# Designing a minibinder against a hydroxymethyldihydropteridine diphosphokinase

The target was 2-amino-4-hydroxy-6-hydroxymethyldihydropteridine diphosphokinase from a Solirubrobacterales bacterium.

Target sequence: MSSERQVYLGLGSNIGDRYGHLADAIDRLAEKGLVIEAVSSAWETEPVGEILDQPDFLNAAIRVRSDLDPEPLLDLLKSVEADLGRETGRPRHSPRVIDVDLLLMGGLVYESDRLRLPHRETTSRRFVLAPLLELDPDLALPDGTKLADAMAELEADPGGAGAGQQIRRAGPVKRDATDSGDATGSR

Starting binder: METREERIVREIKEVWPEIKEAEKTPAGDEIKNLLFDFFPAMQWGDYEEAEEKLDRMIEVLAELQ

This is the structural model for those sequences.
């Protein structure tokens, strides 16, 4: 079935030039035929909040249009992850430098061994909800669950699933790394 | 009672300096790949996977001694 849908993708990077990796992923997705409609801000998260100098994630979301079925689309996303790993990894190995997650495909409900739509964690993680709500404040799952309500529920339960999810808006997604080490001697 | 998440956090904190030093050795490639899988697992709440990656890093550290 070939019908064009709005698709929401999650992007994440925690190594090297994180802003550049997000921007490169978006460019590569467009080169492979996805139409980029909107890009969220980058959001910074600490996966383990008590470790100093851990590699913090930058997360973003994008809305694209695609007429691919779920499994071919997943294959395309995985190829982008692999390509960027080879191009930006070390000569001896090519660690994954970007995660591209398929979150929503229009109103589609889908499940296979490799893929569930809506993504299982769409409503349970602030690093997913914040950028999605930035793109579309009224976004809802196929079952009618509003993401804004899910976010409010996480924020209302300080001891629940959202308690350890620190996030902050970090700025626009672009190749220039804006968080380079602060020069102490501005003259 | 310590949850699985709390135990994983405690354990990686205990070995974090050693992990950072191991990144500088020939084992560093394996450590970096394990960390690359560990942090997304923690972020998504996949604590079984996170624990598996942590256990593998601890094994690598033991081999360096």
């Amino acid at each position: 079935m070939s019908s064009e849908r709005q698709v929401y993708l999650g992007l994440g990077s925690n190594i090297g030039d994180r802003y550049g990796h997000l921007a490169d992923a978006i460019d590569r997705l467009a080169e492979k035929g996805l139409v980029i409609e909107a890009v969220s801000s980058a959001w910074e998260t600490e996966p383990v909040g008590e470790i100093l100098d851990q590699p913090d994630f930058l997360n973003a979301a994008i809305r694209v249009r695609s007429d691919l079925d779920p499994e071919p689309l997943l294959d395309l996303l995985k190829s982008v992850e692999a390509d960027l790993g080879r191009e930006t990894g070390r000569p001896r190995h090519s660690p994954r430098v970007i995660d591209v997650d398929l979150l929503l495909m229009g109103g589609l409900v889908y499940e296979s061994d490799r893929l569930r739509l809506p993504h299982r964690e769409t409503t349970s993680r602030r690093f997913v909800l914040a950028p999605l709500l930035e793109l579309d404040p009224d976004l809802a799952l196929p079952d009618g669950t509003k993401l804004a309500d899910a976010m409010a529920e996480l924020e209302a339960d300080p001891g629940g699933a959202g308690a350890g999810q620190q996030i902050r808006r970090a700025g626009p997604v672009k190749r220039d790394a804006t968080d380079s080490g602060d020069a102490t001697g501005s003259r | 009672m310590e949850t699985r998440e709390e135990r994983i956090v405690r354990e990686i904190k205990e070995v974090w300096p050693e992990i950072k030093e191991a990144e500088k050795t020939p084992a560093g490639d394996e450590i970096k790949n394990l960390l690359f899988d560990f942090f997304p697992a923690m972020q998504w709440g996949d604590y079984e996977e996170a624990e598996e990656k942590l256990d593998r890093m601890i094994e690598v550290l033991a081999e360096l001694q």

All structures and binding outcomes here were computed, and none was checked by experiment.

## Helix 2 and its neighbors in helix 1

The first mutant carried F39S, replacing a binder ring that rested against target P47, V48, Q54 and P55. After this swap, the binder was predicted to bind as before. Serine touched target F57 instead, and helix 1 rearranged its contacts. The ring appeared dispensable, but the starting design remained the parent sequence, the basis for further swaps.

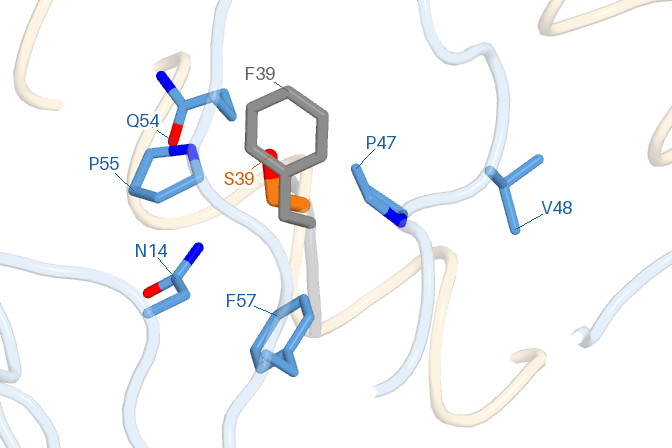
F39S near target P47, V48, Q54 and F57, with the old side chain gray, the new one orange and target residues blue. Each close-up shows one of several predicted models, with close polar atoms joined by dashes; the discussion ignores those that don't recur across predictions.

Next came I12M, F36I and M42L, at binder positions touching target I51, I15 and V48, respectively. The prediction was a probable wash. Each new side chain kept the same partner, suggesting that these contacts tolerated different hydrophobic shapes.

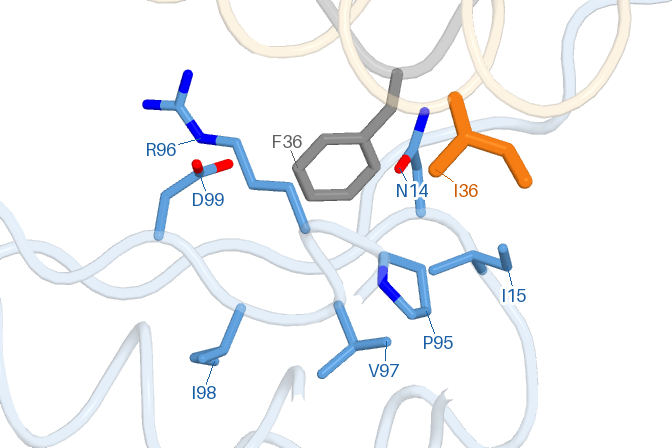
F36I near target I15, R96, V97 and I98.

W16T, F39Y and W44N changed three aromatics. Binder W16 had touched target I51 and hydrogen-bonded to the L52 backbone, F39 had lain against the V48 loop, and W44 had nestled among target D101, H119, E121, F127 and V128. Predicted affinity declined from the parent sequence, and no reliable pose emerged. Losing both tryptophans plausibly removed too much buried surface, though no single swap could be blamed.

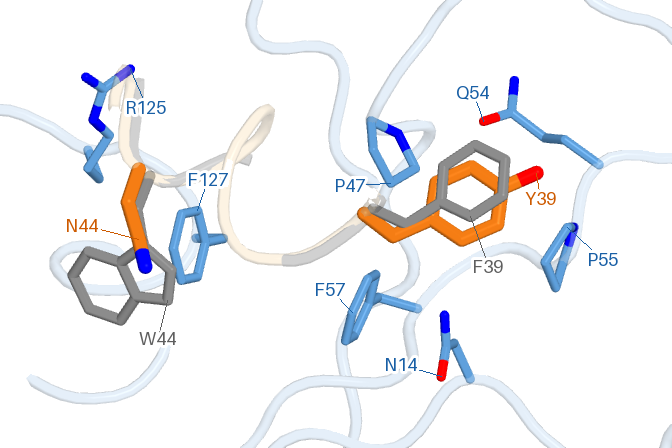
W44N and F39Y laid onto the parent's pose, near target Q54, F57, R125 and F127.

Another mutant combined K13R, F36Q and Q43V. Binder K13 had formed a salt bridge with target E50, F36 had touched target I15, and Q43 had hydrogen-bonded to target T45 and N59 while lying against F57 and F127. This variant gave a predicted affinity loss and could not be placed with confidence. Arginine preserved the charge, so the likelier causes were a polar residue at 36 and the loss of a hydrogen-bonding side chain at 43.

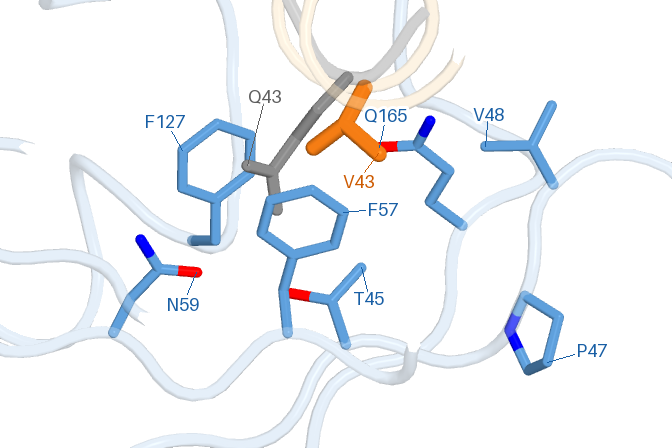
Q43V near target T45, F57, N59 and F127.

Q43W changed only that glutamine, the partner of target T45 and N59. Computationally, the mutant bound less favorably than the parent sequence. Its pose was uncertain, perhaps because a rigid indole could not fit the space or reproduce glutamine's hydrogen bonds.

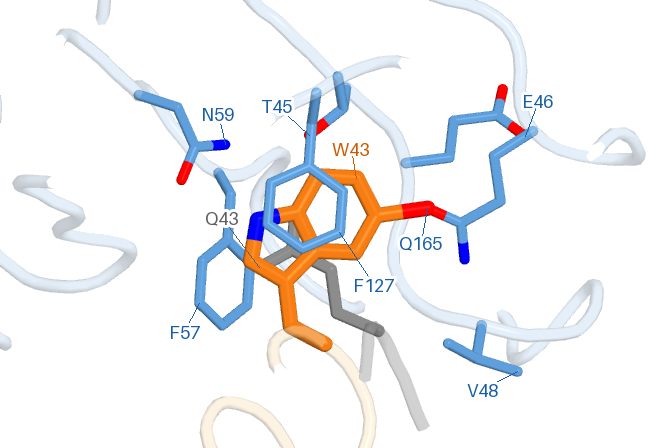
Q43W near target T45, F57, N59 and F127.

F36D, M42W and W44R altered the binder's contacts with target I15, V48 and the pocket around F127, respectively. After these swaps, the binder likely bound more loosely, with no dependable pose predicted. Charges in place of aromatic rings, or extra bulk at 42, could each have been responsible. The starting design was still the parent sequence.

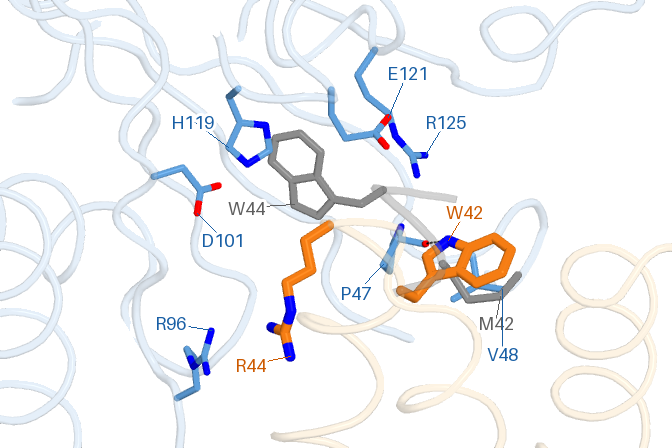
W44R and M42W near target V48, D101, H119 and E121.

## The surface around target F57 and D99

P40K replaced a proline in binder helix 2 that touched target F57. The prediction was a large improvement, and this mutant became the parent sequence. Lysine formed salt bridges with target D99 and D101, despite lying near the positive K78 and R96. Binder N33 also gained contact with target P95 and a hydrogen bond to the R96 backbone. Charge pairing may have helped, but so may removing proline, which lacks the backbone NH needed for regular helical hydrogen bonding.

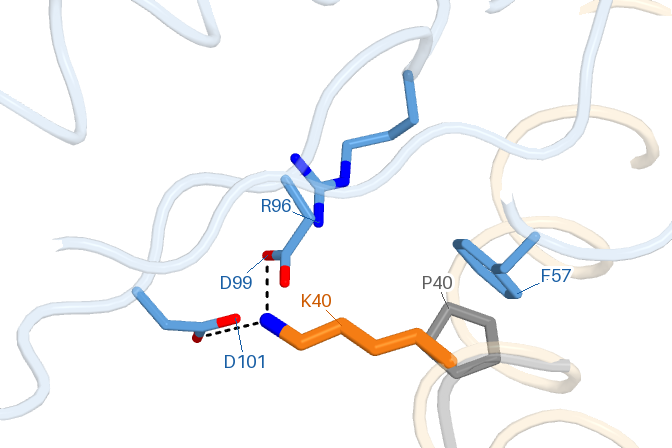
P40K near target F57, R96, D99 and D101.

## The flanking loops and the F127 pocket

W16Y changed a helix 1 residue that now leaned on target L52. Predicted affinity showed no real departure from the parent sequence. Tyrosine kept the contact, so a smaller aromatic ring seemed sufficient, and W16 stayed.

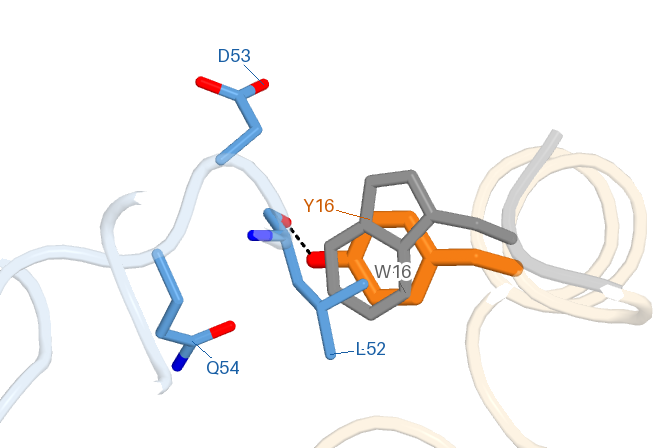
W16Y near target L52, D53 and Q54.

R4L, N33S and D37L followed. Binder R4 had no lasting target contact, N33 hydrogen-bonded to the backbone of target S94 and R96, and D37 formed a salt bridge with R96. The variant showed a predicted loss of affinity. S33 and L37 only grazed that loop, while L4 remained out of contact. Serine was probably too short to replace asparagine and leucine could not pair with arginine, but their effects were not separated.

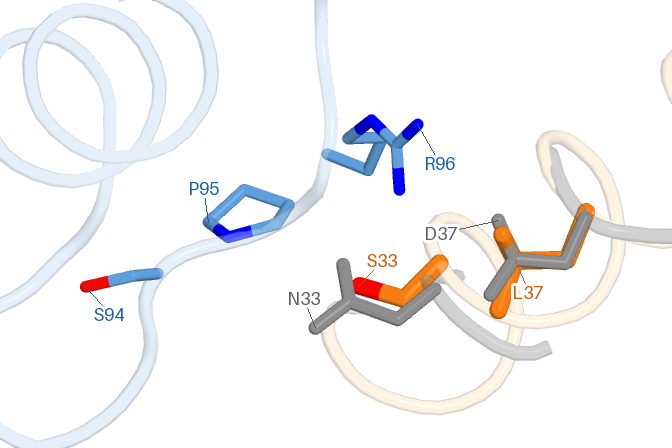
N33S and D37L near target S94, P95 and R96.

W44Y replaced the ring enclosed by target D101, H119, E121, F127 and V128. Computationally, this mutant bound comparably to the parent sequence and was not kept. Tyrosine retained those contacts and the backbone hydrogen bond to target R125, and added a hydrogen bond to D101. The pocket apparently accepted either aromatic, with no evident reward for the extra bond.

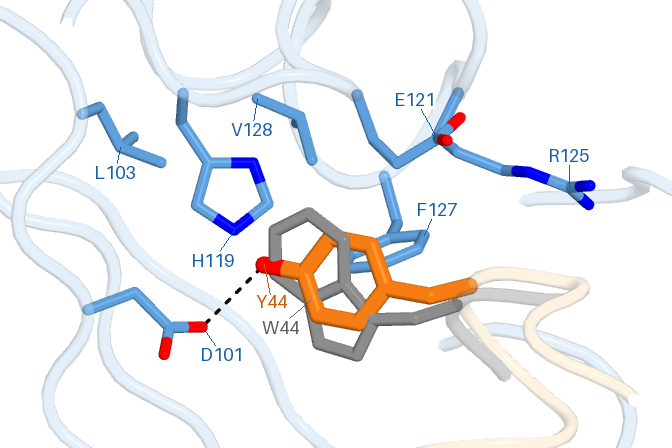
W44Y near target D101, H119, E121, R125 and F127.

## The middle of helix 2

F39S, K40V and E49K were made together. Binder F39 now touched target L52 and Q54, K40 paired with target D99 and D101, and E49 in helix 3 had no steady partner. After these swaps, the binder was predicted to bind tighter, and all three entered the parent sequence.

S39 and V40 both met target F57, V40 also touched D99, and K49 stayed out of contact. Helix 1 gained contacts with target V48, G49 and Q54, while binder Q43 lost its hydrogen bond to target T45. Smaller side chains may have let the binder settle more snugly, although no swap could be credited individually. Lysine's salt bridges were evidently not essential, which suggested that removing proline had contributed to the earlier gain.

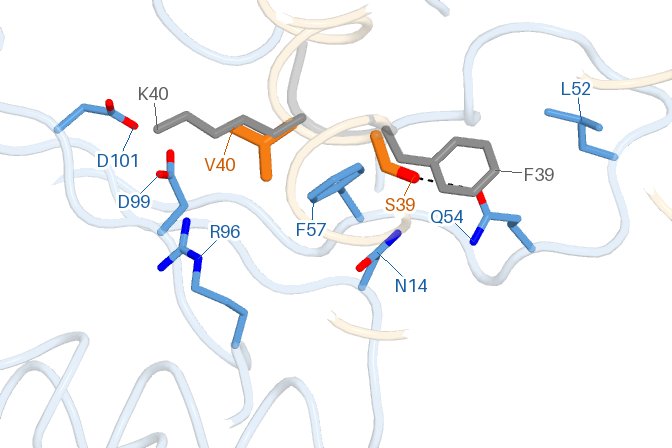
K40V and F39S near target Q54, F57, D99 and D101.

The next mutant carried D37K, S39N and Q43K. Binder D37 had paired with target R96, S39 had touched target F57, and Q43 had hydrogen-bonded to target N59 between F57 and F127. The modelled effect was a probable wash, leaving the parent sequence unchanged. K37 hardly reached R96, but N39 hydrogen-bonded to target Q54, and K43 kept those glutamine contacts while forming a salt bridge with target D99. Gains may have offset losses, with lysine's long, slim side chain standing in for glutamine.

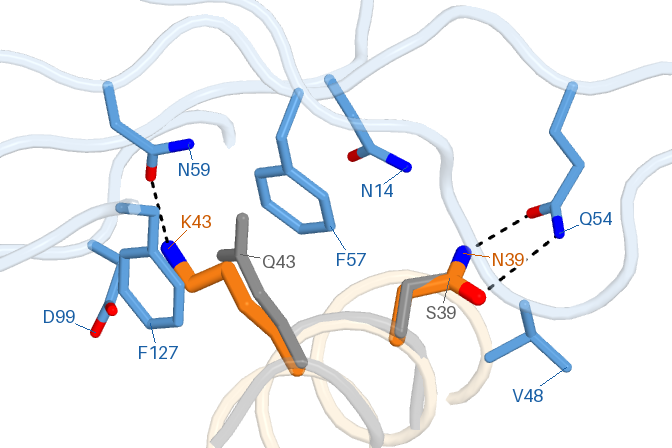
Q43K and S39N near target Q54, F57, N59 and D99.

## Contacts along both helices

E5I, D29W and W44V came next. Binder E5 had touched target V48, D29 had paired with target R90 beside H93, and W44 had filled the F127 pocket. Predicted affinity fell far below that of the parent sequence. I5 had no stable contact, W29 lay against target H93 and P95 without the salt bridge, and V44 only brushed the pocket. Emptying that pocket was a likely cause, given that tyrosine had filled it at no predicted cost, though the other swaps may have contributed.

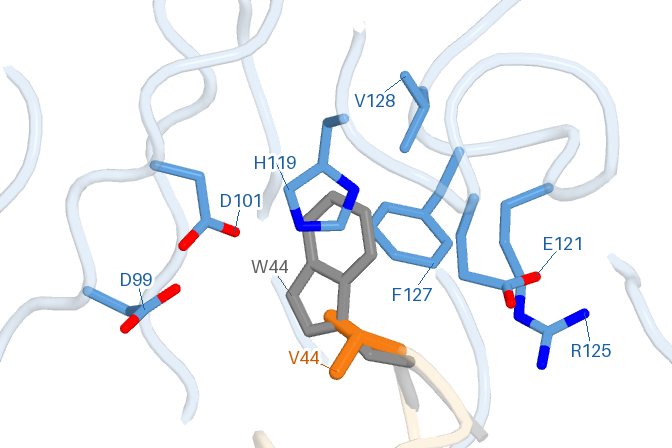
W44V near target D101, E121, R125 and F127.

N33Y, D37E and Q43N altered the binder's hydrogen bonds to the target H93–R96 backbone, its salt bridge with R96 and its hydrogen bond to N59, respectively. This variant produced a predicted affinity loss. E37 kept the salt bridge, but Y33 and N43 retained only packing contacts. The missing hydrogen bonds offered a plausible explanation: tyrosine was probably the wrong shape at 33, and asparagine too short at 43.

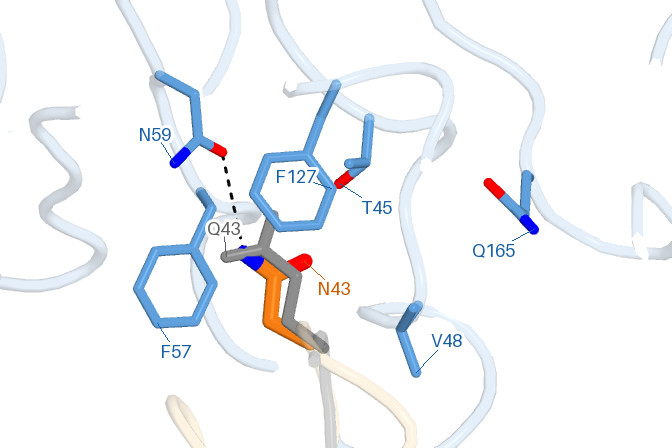
Q43N near target F57, N59 and F127.

Another mutant combined M1G, V9I and K32A. Of these binder residues, only V9 had a steady partner, target G49. Computationally, it bound about as well as the parent sequence and was not adopted. I9 still touched G49 and the other two positions remained unengaged, consistent with a tolerant periphery.

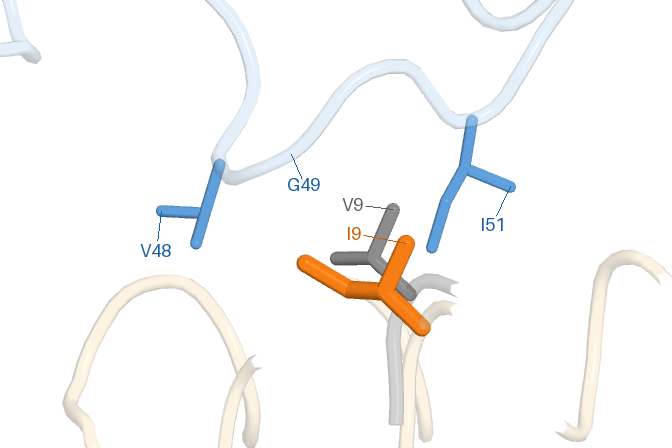
V9I near target V48, G49 and I51.

K20L, F36E and Q43P were then combined. Binder K20 had just skimmed target D53, F36 had lain against target I15 and R96 through D99, and Q43 had bonded to target N59 and, through backbone hydrogen bonds, R125 and Q165. After these swaps, the binder likely bound far more loosely. No trustworthy pose was found. Glutamate would put a charge against a partly hydrophobic patch beside target D99, and proline could distort helix 2, so either might have been damaging.

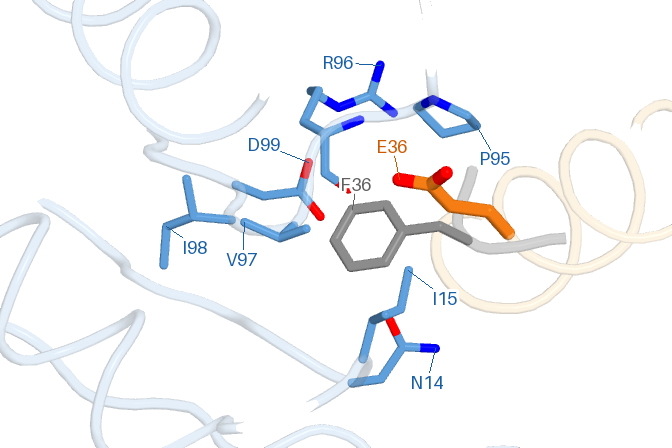
F36E near target I15, V97, I98 and D99.

## What the target wants

The best design was the mutant carrying F39S, K40V and E49K. It differed from the start by F39S, P40V and E49K, and was predicted to bind far better, with a confidently modelled interface.

Final binder: METREERIVREIKEVWPEIKEAEKTPAGDEIKNLLFDFSVAMQWGDYEKAEEKLDRMIEVLAELQ

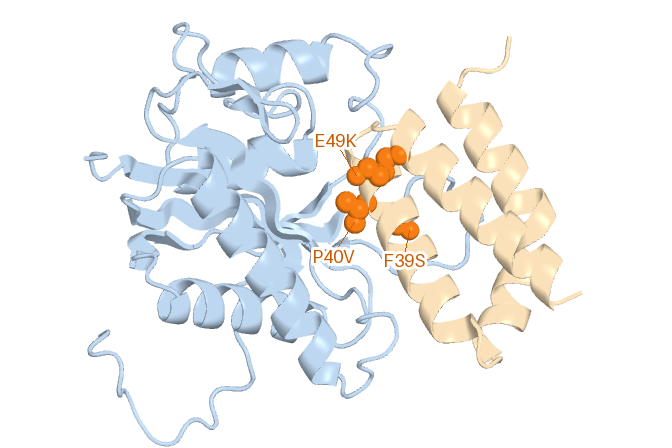
The final complex, with the target pale blue, the binder pale orange and side chains that differ from the start shown as orange spheres.

The predictions favored an interface carried by binder helix 2. Position 44 suited tryptophan or tyrosine in the target's F127 pocket. Position 43 suited a long, slim polar side chain able to reach target N59, either glutamine or possibly lysine. Position 36 suited a hydrophobe against target I15. Position 40 did better with lysine or valine than with proline, and the best design paired V40 with a small S39 against target F57.

Keeping binder N33 for hydrogen bonds to the target's H93–R96 backbone was also favored, whereas the salt bridge from D37 appeared replaceable. Helix 1 was more permissive, accepting similar hydrophobes at 9 and 12 and either aromatic tested at 16.

The predictions argued against proline in this stretch of helix 2, bulky or short residues at 43, polar or acidic residues at 36, and nonaromatic residues at 44. Only the warnings about P40 and W43 rested on single swaps; the others were inferred from combined mutants.